# Designing an antibody Fv against a DUF2442 protein

The target is a DUF2442 domain-containing protein from Candidatus Accumulibacter.

Target sequence: MESVVRVVPKDGYLLELWFNTGDHRLFDARPYLQKGVFTRLQNVALFKQAYVALDTVCWPGDLDIAPETLFDRSTPLQTD

Starting Fv, with VH and VL each numbered sequentially: VH: QVQLVQSGAEMKKPGSSVKVSCKASGGSSRFSAIDWVRQAPGQGLEWMGGIDAVLDTAKYAEKFQGRLTITADRATNTAYMELSSLRFEDTAIYYCARKTLSLDKGYRFQYWGQGTLVTVSS VL: DIVMTQSPLSLPVTPGEPASISCRSNQSLQDSFGDSFLNWYLQRPGQSPQVLIYFNSYRAPGVPDRFSGSGSGTDFTLKISRVEAEDVGVYYCMQELQDPYTFGPGTKVDIK

All structures and outcomes here come from computational predictions of the interface, not from measurements.

## CDR-H3 and the target's strand

Round 1 makes the change VH Leu101Met, in CDR-H3. The leucine rests against target Val37, Phe38 and Leu63, while its backbone hydrogen-bonds to the backbone of a target strand at Asp62 and Asp64. Predicted affinity improves, and this variant becomes the parent, the design that further changes build on. Methionine keeps the same partners, so its flexible, unbranched side chain may simply fit this hydrophobic patch better.

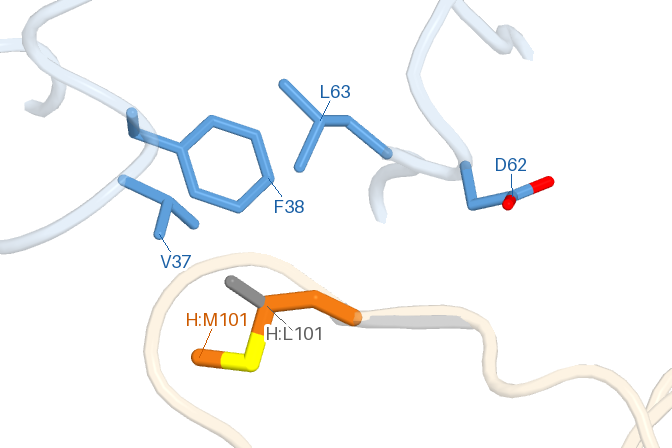
VH Leu101Met beside target Val37, Phe38, Asp62 and Leu63, with the old side chain gray, the new one orange and target residues blue. These views use one predicted model apiece and draw its polar contacts as dashes; the text goes by what most predictions agree on, which may be fewer bonds.

Round 2 pairs VH Lys99His with VH Thr100Asn. The lysine only grazes target Asp62, and the threonine lies against target Asp64. The predicted effect on binding, judged against the parent, is a large reduction. No reliable binding pose emerges, and neither change can be blamed individually.

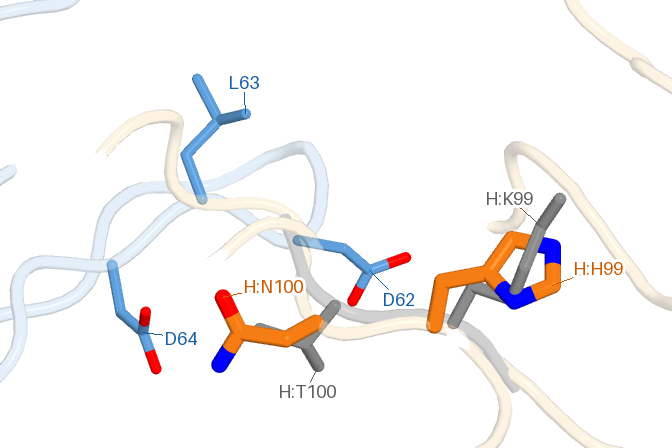
VH Lys99His and Thr100Asn laid onto the parent's pose, with target Asp62, Leu63 and Asp64.

Round 3 combines VH Arg98Leu with VL Arg59His, in CDR-L2. VH Arg98 forms a salt bridge with target Asp62, while VL Arg59 touches target Met1. The variant is predicted to bind far less strongly than the parent, again without a trustworthy pose. Leucine cannot make that salt bridge, which is a plausible cause, though the VL change may also contribute.

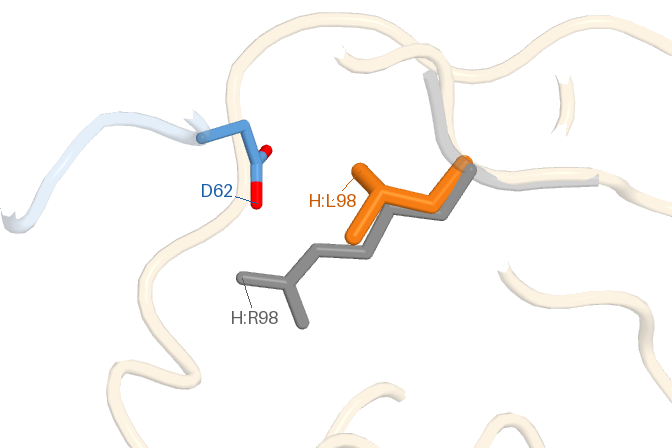
VH Arg98Leu laid onto the parent's pose, with target Asp62.

## The loops around Asp62, and CDR-L1

Round 4 tries VH Ala33Val in CDR-H1, where the alanine just brushes target Asp62. Modelled affinity falls. Valine makes equally little contact, but its surroundings change. VH Met101 now touches target Asp62, while VH Ser32 loses a hydrogen bond to that residue, VH Thr100 leaves target Asp64, and VH Asp104 loses its salt bridge with target Lys35. The extra bulk may nudge the neighbouring loops out of place.

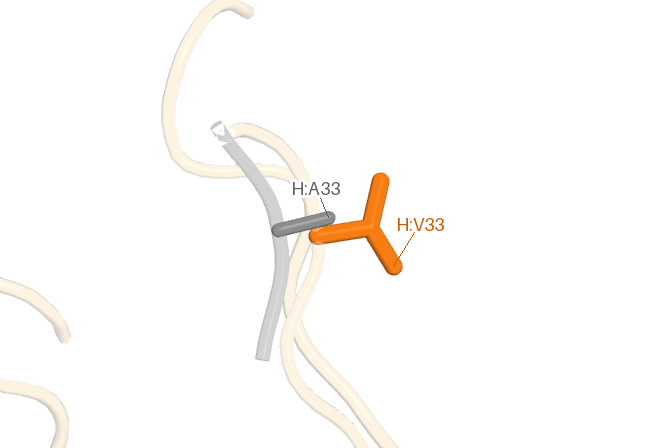
VH Ala33Val, with no target residue close enough to draw.

Round 5 introduces VH Thr100Ile, replacing the threonine that lies against target Asp64. The computed effect on binding is an improvement, and this becomes the parent. Isoleucine contacts both target Asp62 and Asp64, and a salt bridge appears between VH Asp52 and target Arg40. Like threonine, isoleucine branches at its beta carbon, which favors an extended backbone. It probably preserves the loop's shape while covering more of the strand.

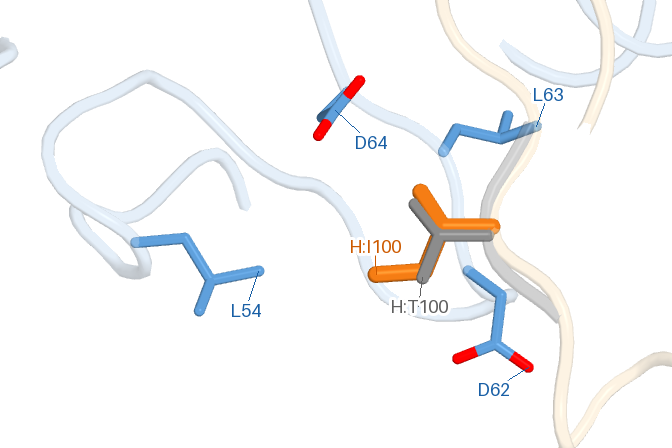
VH Thr100Ile with target Leu54, Asp62, Leu63 and Asp64.

Round 6 tests VL Phe37Tyr, at a CDR-L1 position with no lasting target contact. The variant is expected to bind about as strongly as the parent, which stays in place. Tyrosine makes no stable contact either, so its added hydroxyl apparently has little to do.

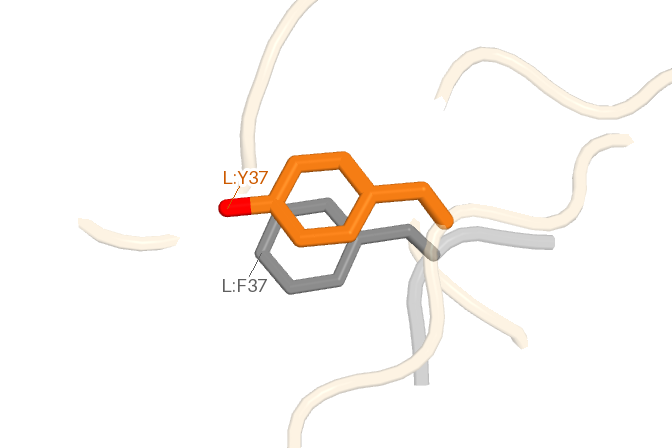
VL Phe37Tyr, with no target residue within drawing range.

Round 7 brings together VH Ser32Gly and VL Asp31Leu. The serine touches target Gly61 and hydrogen-bonds to its backbone, and also bonds to target Asp62 through both side chain and backbone. The VL aspartate has no consistent partner on the target. Predicted affinity rises, and both changes enter the parent.

Glycine retains only the backbone bond to target Asp62, the leucine finds no regular partner, and VH Tyr111 regains a contact with target Leu54 seen in the starting design. These contacts do not readily explain the gain. Glycine might relax CDR-H1, or removing a negative charge might suit this acidic target, but the two changes are never tested apart.

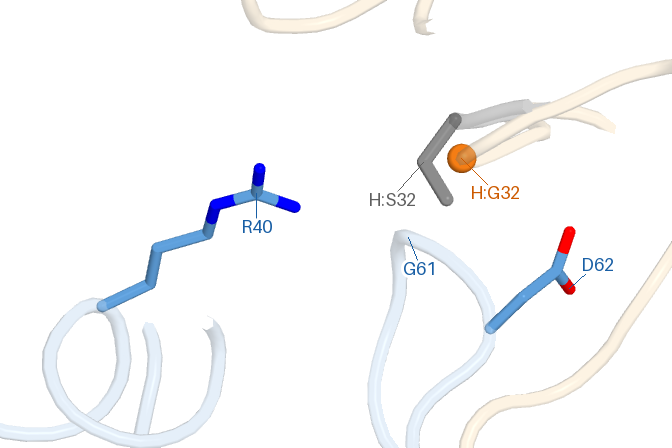
VH Ser32Gly with target Arg40, Gly61 and Asp62.

## Along CDR-H3 and across to VL

Round 8 makes VH Tyr107Ala, trimming a ring that only skims target Val37. The modelled effect on binding is a reduction. Alanine has no dependable target contact, and VH Lys105 loses both its contact with target Ala66 and its hydrogen bond to target Thr69, although VL Tyr58 now touches target Glu68. The ring may brace CDR-H3 so that VH Lys105 can reach its partners.

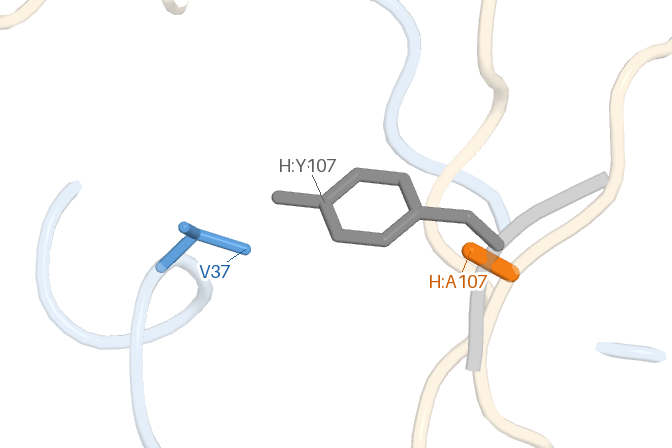
VH Tyr107Ala with target Val37.

Round 9 tries VH Lys99Ile, replacing the lysine that grazes target Asp62. The variant is predicted to bind much more weakly than the parent, and no convincing pose is found. So faint a contact cannot readily account for this. Lysine may support the loop's conformation, or its charge may complement the acidic strand from a distance.

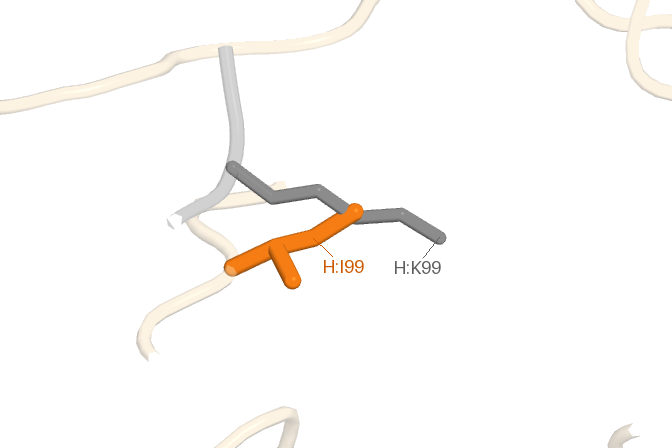
VH Lys99Ile, with no target residue near enough to show.

Round 10 revisits VL Phe37Tyr on the current parent, where the phenylalanine still has no regular target partner. Computed affinity is essentially unchanged, and the change is not kept. Tyrosine again gains no lasting contact. VH Tyr111 slips away from target Leu54, which suggests that this contact matters little alone.

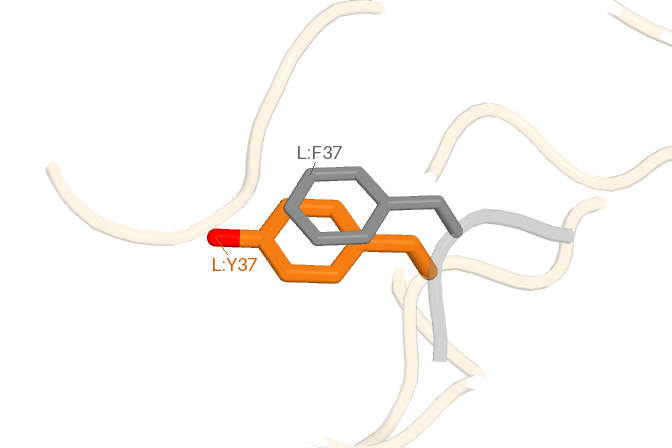
VL Phe37Tyr in the round 10 variant, with no target residue close enough to draw.

Round 11 tests VH Ile100Lys, where isoleucine lies across target Asp62 and Asp64. The expected effect on binding is a steep reduction, with no reliable pose. A positive charge beside these aspartates looks attractive, but VH Arg98 and Arg108 already pair with them. The position seems to need the compact, beta-branched shape that threonine and isoleucine share.

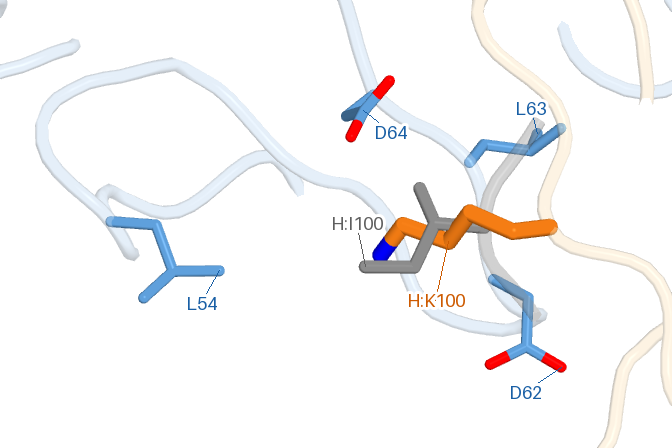
VH Ile100Lys with target Leu54, Asp62, Leu63 and Asp64.

## CDR-H1, CDR-H2 and their neighbours

Round 12 makes VH Arg30Lys in CDR-H1, where arginine lightly touches target Gly61 and Asp62. The variant is modelled to bind about as well as the parent, which is retained. Lysine keeps the charge and the same faint contacts, as might be expected of a conservative swap at the rim.

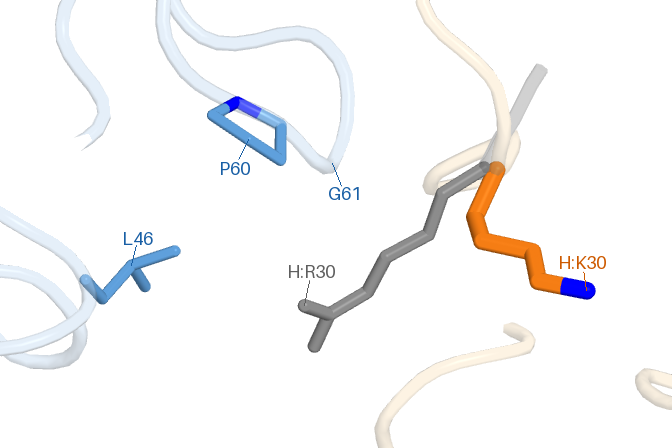
VH Arg30Lys with target Leu46, Pro60 and Gly61.

Round 13 combines VH Ala33Val and VH Lys99Ile, replacing residues that each just brush target Asp62. Predicted affinity drops sharply, and the complex has no dependable pose. Each change was unfavorable separately, and the result resembles that of VH Lys99Ile alone, so valine offers no apparent rescue.

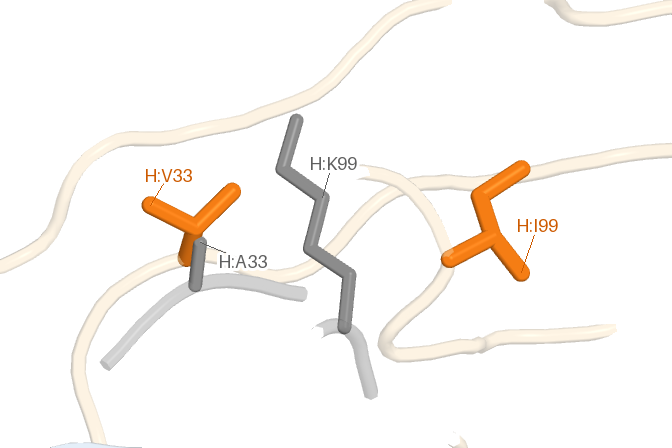
VH Ala33Val and Lys99Ile laid onto the parent's pose, with no target residue close enough to draw.

Round 14 introduces VH Asp52Ser in CDR-H2, where aspartate forms a salt bridge with target Arg40. The computed effect on binding is a large reduction. The pose shifts, and serine hydrogen-bonds to target Asp62 instead. VH Gly32 loses its backbone bond to that residue, VH Ile100 leaves target Asp64, and VH Lys105 loses its bond to target Thr69. The aspartate probably helps set the orientation of the whole Fv.

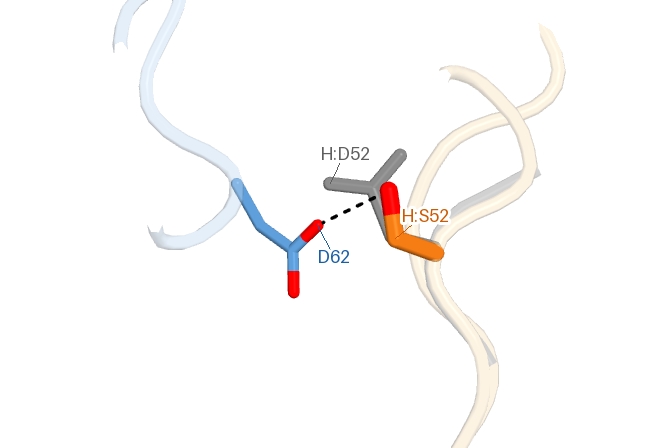
VH Asp52Ser with target Asp62, the parent laid onto the variant's pose.

Round 15 tries VH Arg30Tyr, again replacing the arginine that skims target Gly61 and Asp62. The variant is predicted to bind roughly as strongly as the parent and is not adopted. Tyrosine settles against target Pro60 and Gly61, while VH Tyr111 loses touch with target Leu54. Since arginine, lysine and tyrosine fare alike, this position appears tolerant.

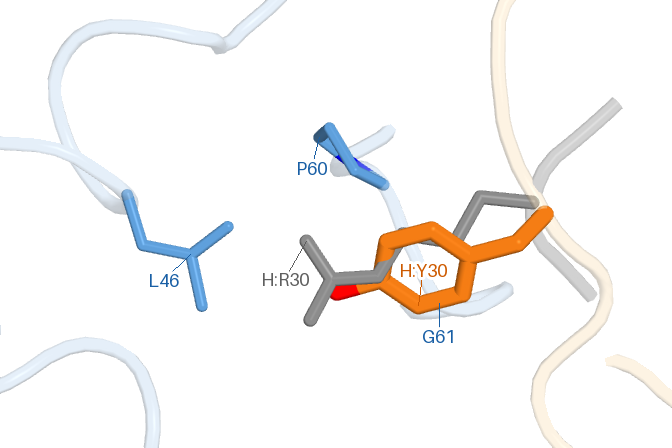
VH Arg30Tyr with target Leu46, Pro60 and Gly61.

Round 16 pairs VH Lys99Ile with VL Phe37Tyr. The lysine grazes target Asp62, and the phenylalanine has no lasting target contact. Modelled affinity falls far below the parent's, with no credible pose. The separate tests point to VH Lys99Ile as the likely cause, because the VL change alone is neutral.

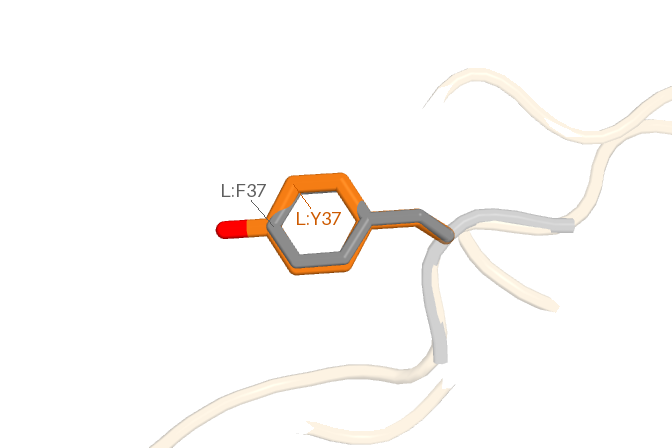
VL Phe37Tyr in the round 16 variant, laid onto the parent's pose, with no target residue close enough to draw.

## The whole interface

The best design is the parent from round 7, carrying VH Ser32Gly, Thr100Ile and Leu101Met along with VL Asp31Leu. It is predicted to bind far better than the starting Fv, with a confidently modelled interface.

Its sequence: VH: QVQLVQSGAEMKKPGSSVKVSCKASGGSSRFGAIDWVRQAPGQGLEWMGGIDAVLDTAKYAEKFQGRLTITADRATNTAYMELSSLRFEDTAIYYCARKIMSLDKGYRFQYWGQGTLVTVSS VL: DIVMTQSPLSLPVTPGEPASISCRSNQSLQLSFGDSFLNWYLQRPGQSPQVLIYFNSYRAPGVPDRFSGSGSGTDFTLKISRVEAEDVGVYYCMQELQDPYTFGPGTKVDIK

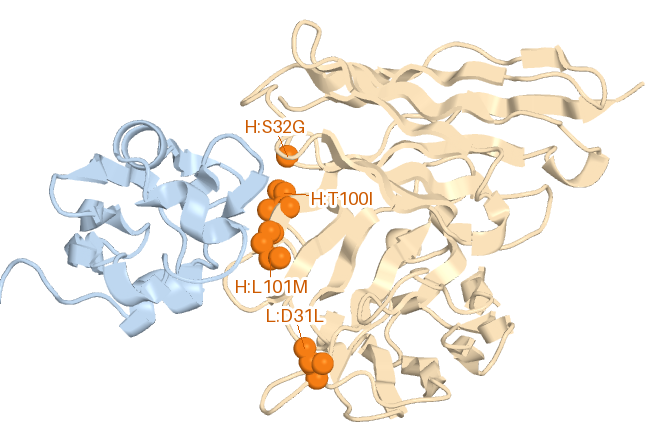
The final complex, with the target pale blue, the Fv pale orange and side chains that differ from the start as orange spheres.

The predictions favor a CDR-H3 that runs along the target's Asp62 to Asp64 strand, held by backbone hydrogen bonds from VH 101 and 103. Both positions carry hydrophobic side chains. Methionine is preferred to leucine at VH 101, against target Val37, Phe38 and Leu63, while VH Leu103 covers target Tyr32, Phe38 and Ile65. VH 100 does best with beta-branched isoleucine.

Polar partners surround this core. VH Arg98 pairs with target Asp62, VH Arg108 and Ser102 with target Asp64, VH Asp104 with target Lys35, VH Lys105 with target Thr69, and VH Asp52 with target Arg40. Of these, only Asp52 is changed in isolation, and the result favors keeping the acid.

The models also favor lysine at VH 99, tyrosine at VH 107 and small alanine at VH 33, however little these touch the target. VH Gly32 and VL Leu31 are supported only as a pair, while VH 30 and VL 37 accept the substitutions tried. Above all, the predictions argue against replacing VH Lys99, putting lysine at VH 100, or giving up the salt bridge to target Arg40.